# A minibinder interface on a flavin reductase

The target is a flavin reductase from Eubacteriales, or possibly one domain of it. The site spans a set of strands and the loops and helices around them, and the binder is a helical protein of 75 residues.

Target sequence: MSLKKVEFNRYLKDAVEQLPKGAFLCTKDGDKENVMAVGWGAFGSMWGRPLAMIAVRPSRYSRELIDKTGVFTLSIPFNQSQKDTLNFCGSYSGREKDKFAEPSLIKGKGQTLDLPVIENCQLFYECRVITKQEFTPEKLDTAIKEMYYPHDDYHIVYYAEILDSYILEDDYLK

Starting binder: MNKLLVKIVFDEYGDSDFKQALEAMYVFAKKKGLDEVVEEIAEKLAEDPNDPEKFRELLVELIKKYGDELFQVLF

A model of the two together, with the target as the first chain:
């Protein structure tokens, strides 16, 4: 497989279009690795740096790893359709399941950070957290709070510098 | 790939989380005026089966039928 470094904003339209359909967030702390899906965030520039903002619920296992290590990767799988959502398969166990044992999930290695990536994807960001922001629930728009937070568990927003940005070249040879 | 994303989302969930996710979808569907979704969820919640697999199965069916907008509720 051939990887090609790109400017973080080269495929940003595609990344923004895919994000609400899901991207893989990978974390690692020593022997502890995890992958989760994220779907809320933004990309931009802040503090003179290319930035990825991602929202993670405090109840997610990856949140603990991000808080401890301050790094993560985003692996973005282009061209996903809701019509490809099919029968749920397999068992699950929450925080104790080794998700990387899933045969359809092809684990790769980051180019800059010692972190996994999901090789099934087309665009990759390796990120270092600069800060995080916890919502003050009283300040959230009431409609948003009622629609997305009926059980609390308000997302934490991580502001992370994009340290490395690359594509899987074979998937972009069009 | 959507199958994989759905699996990874649900692998993060404990057994009790599927009912909460379904309740969150119910609230979302009400706010969006998605009457068919609201009716399907209300029927299943009223049954209150002591079986998290039944809630998970309904979540998968709803995502398949109604698409990415409902899937976002799970993030």
């Amino acid at each position: 497989m051939s990887l090609k470094k790109v400017e973080f904003n080269r495929y940003l339209k595609d990344a923004v279009e895919q994000l609400p359909k899901g991207a893989f967030l990978c974390t690692k702390d020593g022997d502890k690795e995890n992958v989760m899906a994220v779907g809320w965030g933004a990309f931009g520039s802040m503090w003179g740096r290319p930035l990825a903002m991602i929202a993670v619920r405090p109840s997610r296992y990856s949140r603990e790893l991000i808080d401890k290590t301050g790094v993560f990767t985003l692996s973005i799988p282009f061209n996903q359709s809701q019509k490809d959502t099919l029968n749920f398969c397999g068992s699950y166990s929450g925080r104790e399941k080794d998700k990387f044992a899933e045969p359809s999930l092809i684990k790769g290695k980051g180019q800059t950070l010692d972190l996994p990536v999901i090789e099934n994807c087309q665009l990759f960001y390796e990120c270092r957290v600069i800060t995080k922001q916890e919502f003050t629930p009283e300040k959230l728009d009431t409609a948003i709070k009622e629609m997305y937070y009926p059980h609390d568990d308000y997302h934490i927003v991580y502001y992370a510098e994009i340290l490395d940005s690359y594509i899987l070249e074979d998937d972009y040879l069009k | 790939m959507n199958k994989l994303l759905v699996k990874i989302v649900f692998d993060e969930y404990g057994d009790s989380d599927f009912k909460q996710a379904l309740e969150a979808m119910y609230v979302f569907a009400k706010k969006k005026g998605l009457d068919e979704v609201v009716e399907e969820i209300a029927e299943k919640l009223a049954e209150d089966p002591n079986d998290p697999e039944k809630f998970r199965e309904l979540l998968v069916e709803l995502i398949k039928k109604y698409g990415d907008e409902l899937f976002q509720v799970l993030f």

At the outset, binder helix 1 lies across target F24, M36 and F88, helix 2 meets target E146 to H151, and the C-terminus reaches target W40. All structures and binding effects described here come from calculation, not experiment. Each trial modifies the current lead, the best design so far, and is compared with it.

## The flanks of the interface

Trial 1 makes K64->S + L74->E. Binder K64 only grazes target L86, while L74 forms a backbone hydrogen bond with target R60. The result is a large predicted loss, and the variant cannot be placed reliably on the target. Glutamate could keep a backbone bond, so the contacts do not explain the result.

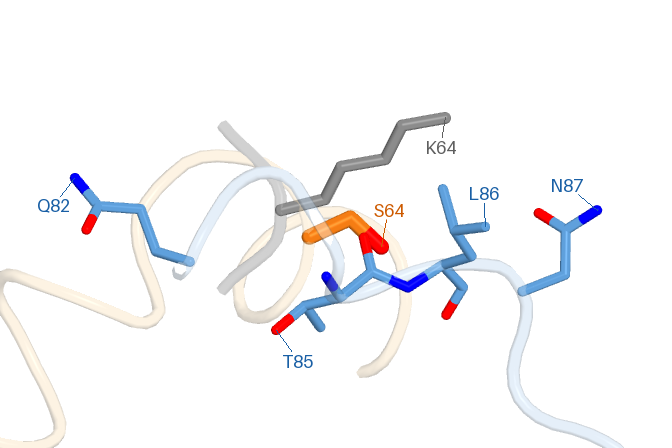
K64->S near target T85 and L86, overlaid on the earlier pose, with the old side chain gray, the new one orange and target residues blue. The close-ups each come from a single predicted structure, whose polar contacts are dashed; the text follows the consensus of the predictions, so the two can differ.

In trial 2, G67->A + F71->L alters binder residues that brush target Q82 and K21, respectively. The pair scores below the current lead and has no dependable pose. With so little contact at stake, the cause may lie within the binder, perhaps in a loop that needs glycine's flexibility.

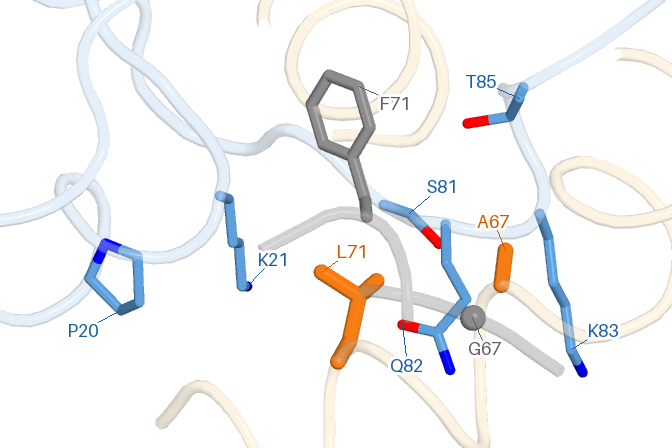
G67->A + F71->L near target K21 and Q82, overlaid on the earlier pose.

## Helix 2 and the aromatic patch at target F88

Trial 3 combines K7->F + K31->P. Binder K7 lies against target F88 and forms a salt bridge with E102; binder K31 touches target M147 and pairs with E146. The calculation strongly disfavors the variant and leaves its placement uncertain. Neither new residue can form a salt bridge, and proline may also distort helix 2.

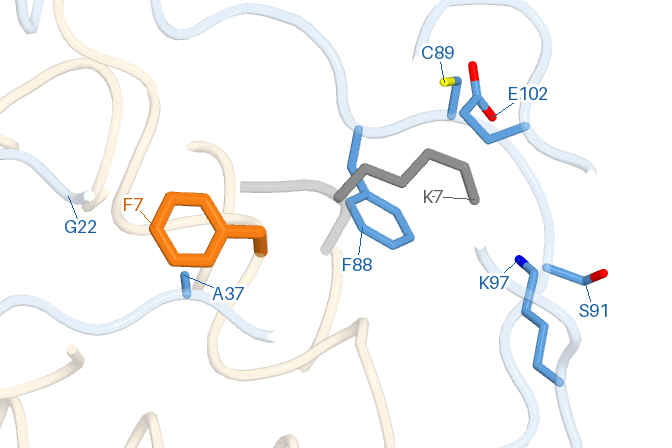
K7->F near target F88 and E102, overlaid on the earlier pose.

V27->I + F71->Q follows in trial 4. Binder V27 rests against target M147 and P150, and F71 is at the margin of target K21. The substitutions are predicted to diminish binding, with no settled pose. Isoleucine may crowd its neighbors, or glutamine may weaken the binder's hydrophobic packing.

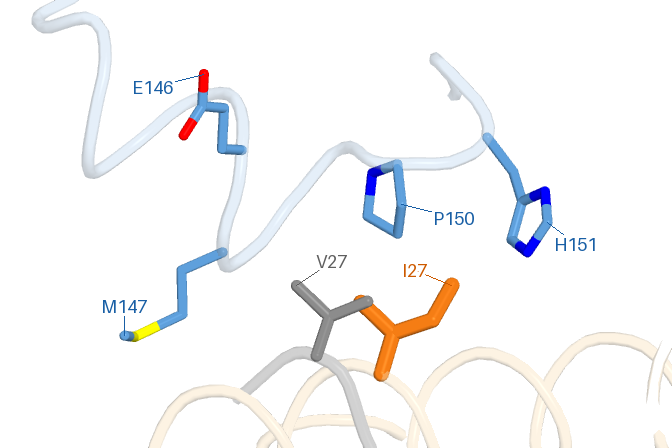
V27->I beside target M147 and P150.

Trial 5, F28->I + R56->F, replaces a binder ring that contacts target M147 and Y148 and an arginine that lies along target Y92. A predicted loss follows, and the binding geometry is unresolved. Isoleucine may cover the methionine and tyrosine less well than a flat ring does, though the loss could equally come from position 56.

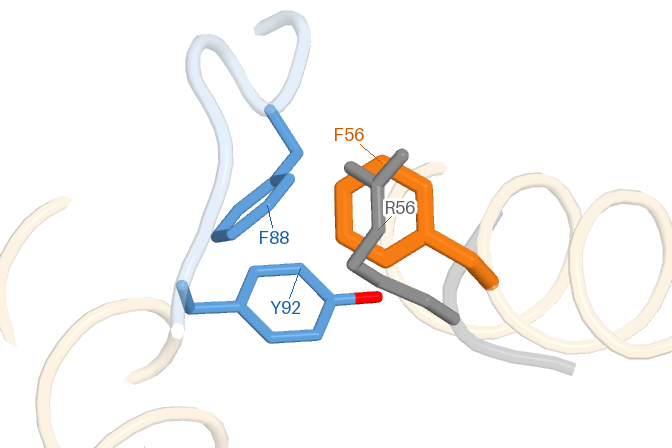
R56->F near target F88 and Y92, overlaid on the earlier pose.

Trial 6 introduces D11->E + F75->H. Binder D11 touches target Y92 and K99. Binder F75 nestles among target K21, G22 and A37 through W40, with a backbone hydrogen bond to H155. This variant scores below the current lead and is not convincingly docked. Histidine is smaller and more polar than phenylalanine and may fill that niche poorly, while the longer acid may also be a misfit.

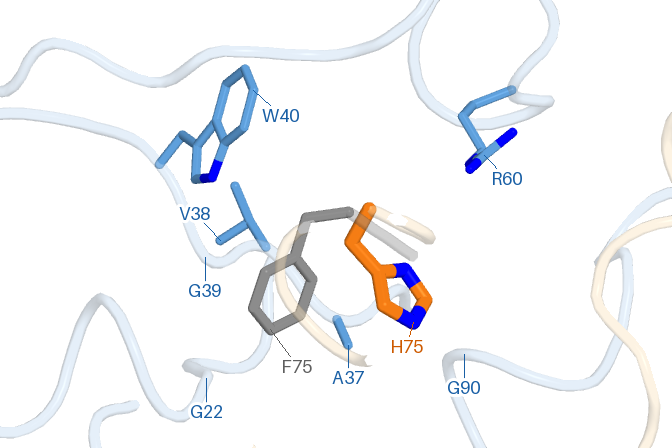
F75->H among target G22, A37, V38, G39 and W40.

Trial 7 makes K3->M + E53->W. Binder K3 leans on target L86, and E53 has no persistent contact with the target. The outcome is a large predicted gain, and the variant becomes the current lead. M3 now meets target F88, and W53 lies against target S91 and Y92. Elsewhere, binder Q72 adds a backbone hydrogen bond to target W40 and leaves P20, while binder I8 and D11 lose contact with target K99 and Y92, respectively. Trading charged side chains for large nonpolar ones plausibly buries more of this aromatic patch, although the credit cannot be divided between them.

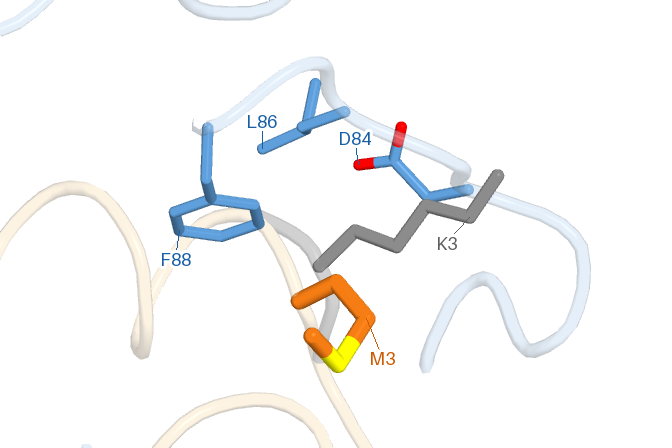
K3->M beside target L86 and F88.

## The binder's termini and their neighbors

In trial 8, F28->E + F75->R changes the binder rings that meet target M147 and Y148 and the niche by target W40. The variant scores far below the current lead, without a credible pose. Both substitutions put charge where a hydrophobic ring was, which probably makes burial costly.

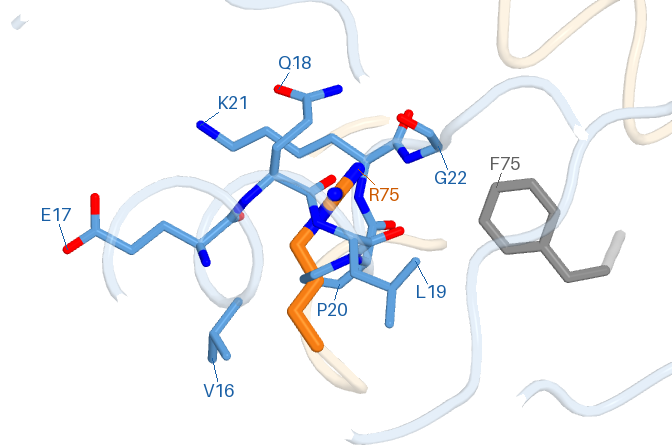
F75->R near target P20, K21 and G22, overlaid on the earlier pose.

Trial 9 tests N2->D + V6->Y. In the current lead, binder N2 skims target P77 and Q80, and V6 sits against target F88. The pair is predicted to diminish binding sharply, and no reliable arrangement emerges. Tyrosine may be too bulky beside F88, but an effect of the new negative charge cannot be excluded.

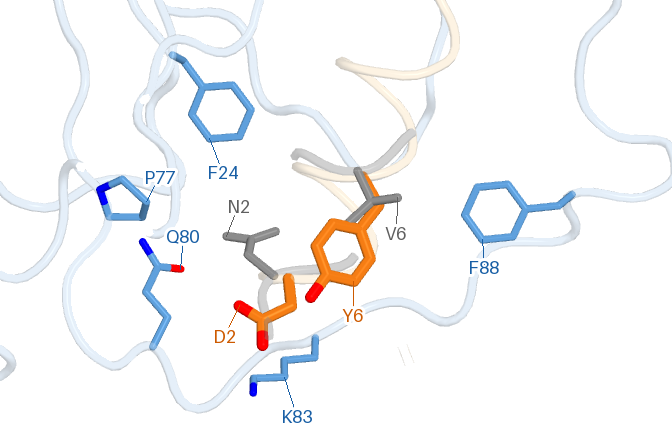
N2->D + V6->Y near target P77, Q80 and F88.

## The strand surface and its polar rim

Trial 10 makes I8->A + A24->I. Binder I8 contacts target V35, M36 and L105, whereas binder A24 scarcely reaches target P150. The calculation favors the variant, which takes over as the current lead. A8 sits against target F24, M36 and A37, and I24 covers target P150 and H151. Binder E12 gains contact with target Y61 and a hydrogen bond to the S62 backbone, and binder D11 gains a backbone hydrogen bond to target K99. Lost are the salt bridge from binder K7 to target E102 and the contacts of binder L5 and E12 with target A37 and R60, respectively. The smaller residue may let helix 1 settle against the strands while the larger fills a gap under helix 2.

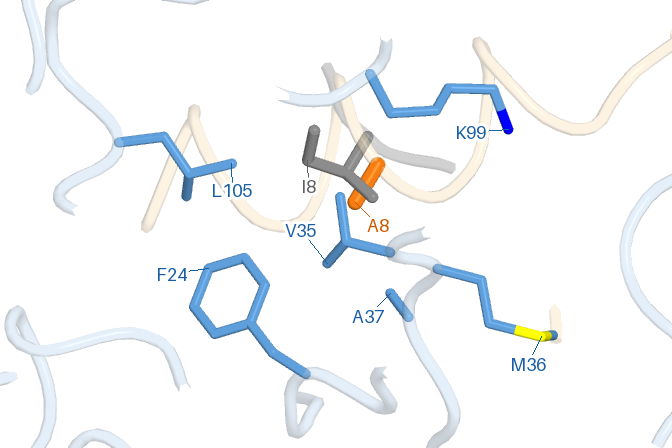
I8->A against target F24, M36 and A37.

Trial 11 applies A8->G + E12->K. Binder A8 has the strand contacts just described. Binder E12 touches target M36, hydrogen-bonds with Y61, S62 and R95, and forms a salt bridge with K99. The predicted loss is large and the pose indeterminate. Lysine would face a like charge and could not accept glutamate's side-chain hydrogen bonds, while glycine removes a packing methyl group and tends to destabilize helices.

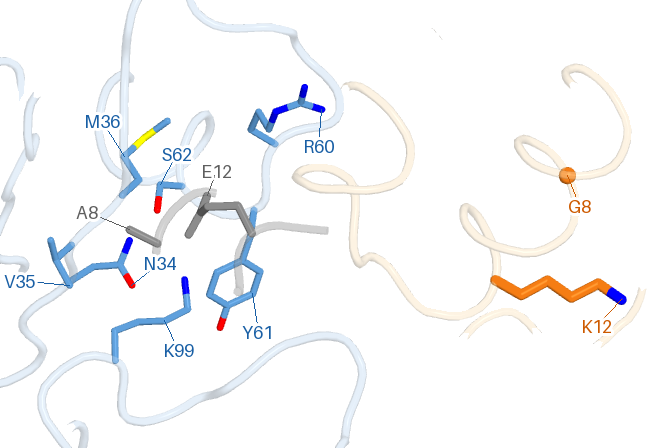
E12->K + A8->G near target M36, Y61, S62 and K99, overlaid on the earlier pose.

Trial 12 pairs E23->M + F75->H. Binder E23 touches and hydrogen-bonds to target H151, and F75 still occupies its niche by target W40. The variant is heavily disfavored by the calculation and lacks a trustworthy pose. Methionine would forfeit the polar bond to H151. Histidine at 75 has now appeared in two losses, which casts suspicion on it, although it is never tested alone.

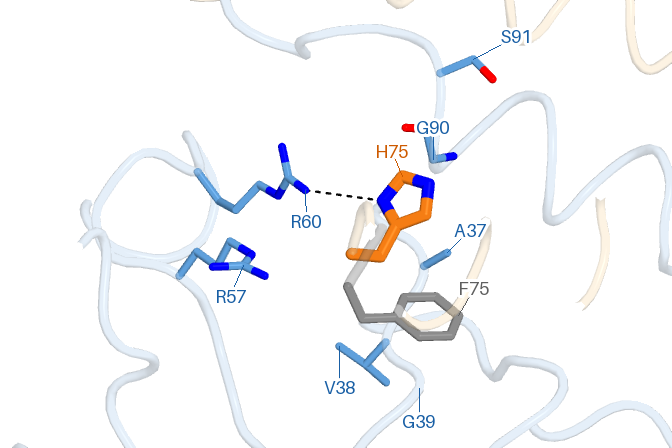
F75->H near target A37, V38 and G39.

Trial 13, L5->Q + A8->D, concerns the face of binder helix 1, where L5 covers target G22, A23 and F24, and A8 adjoins target F24, M36 and A37. It scores well below the current lead, by a large margin, and its position on the target is unclear. Burying an amide and an acid against this nonpolar surface would likely strip them of water without supplying polar partners.

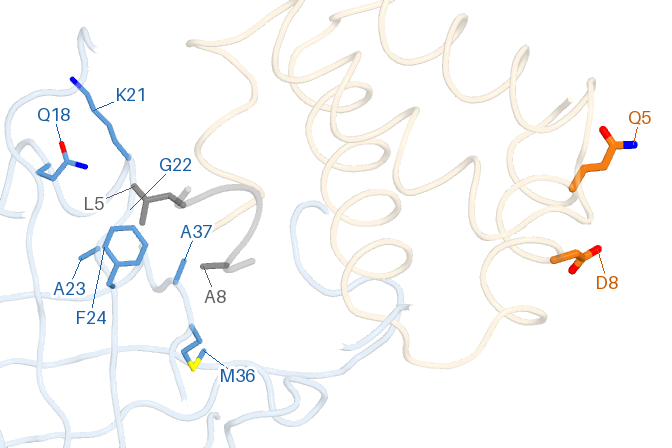
L5->Q + A8->D near target G22, F24 and M36, overlaid on the earlier pose.

Trial 14 makes D11->L + F18->L. Binder D11 contacts target K99, with a backbone hydrogen bond, but also lies near the like-charged E96. Binder F18 makes glancing contact with target Y92 and G94. A large predicted loss results, with no well-defined complex. Any relief of repulsion seems outweighed, perhaps because a short polar residue suits this rim or because F18 supports the binder's fold.

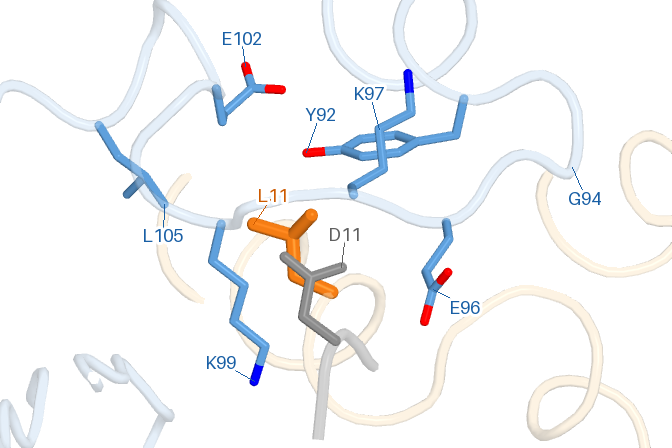
D11->L near target G94, E96 and K99.

Trial 15 combines Y13->F + F71->L. Binder Y13 lies against target R60, and F71 now rests against target K21. The substitutions are predicted to boost binding, and both are carried forward. F13 keeps the R60 contact and adds a backbone hydrogen bond to target S93, while L71 only just reaches target K21. Binder D11 and W53 gain contacts with target G94 and G90, respectively. Removing the hydroxyl may let the loop reseat, but neither substitution is isolated. L71 is evidently tolerated here, so the loss in trial 2 may reflect G67->A or the different background.

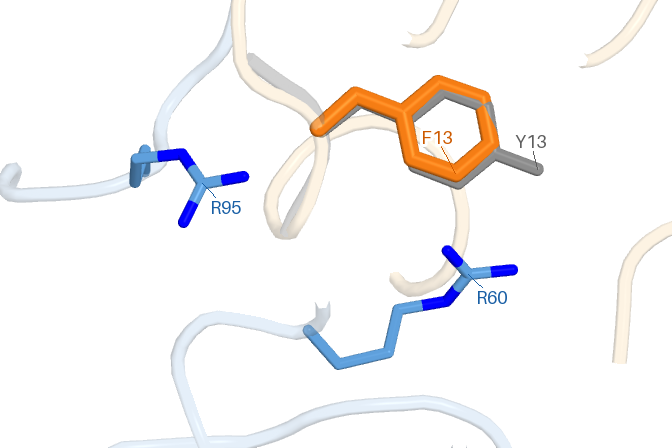
Y13->F beside target R60 and R95.

## The interface as a whole

The best design is the product of trial 15, carrying K3->M + I8->A + Y13->F + A24->I + E53->W + F71->L. It scores far above the starting binder, and its interface is predicted with confidence.

Final binder: MNMLLVKAVFDEFGDSDFKQALEIMYVFAKKKGLDEVVEEIAEKLAEDPNDPWKFRELLVELIKKYGDELLQVLF

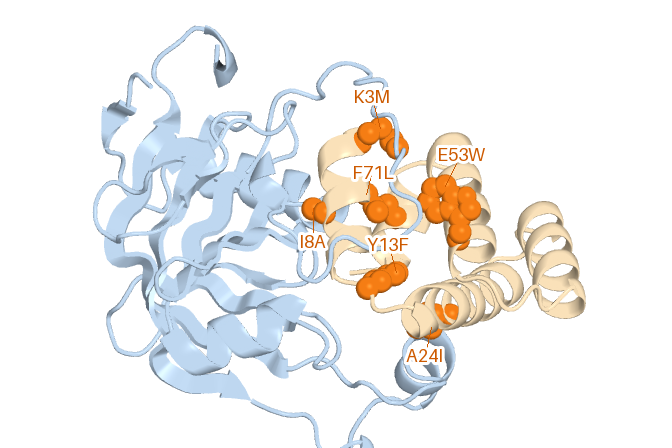
The final complex, with the target pale blue, the binder pale orange and the side chains that differ from the start shown as orange spheres.

Because substitutions come in pairs, preferences at single positions remain inferences. The predictions favor a nonpolar face on binder helix 1, with leucines at 4 and 5 and a small alanine at 8 against the target strands around F24. Near target F88 and S91, they favor methionine at binder position 3, compact valine at 6 and tryptophan at 53. Binder helix 2 is best served by I24, V27 and F28 over target M147 to H151, and the C-terminus by F75 in the niche beside target W40.

Around these patches, the predictions favor keeping binder D11 and E12 by target K99, binder F13 against target R60, binder E23 at target H151, and binder K7 and K31 by target E102 and E146. They argue against charged or polar replacements at binder positions 5, 8, 28 and 75, charge reversal at 12, a bulky ring at 6, and glycine or proline within the contacting helices.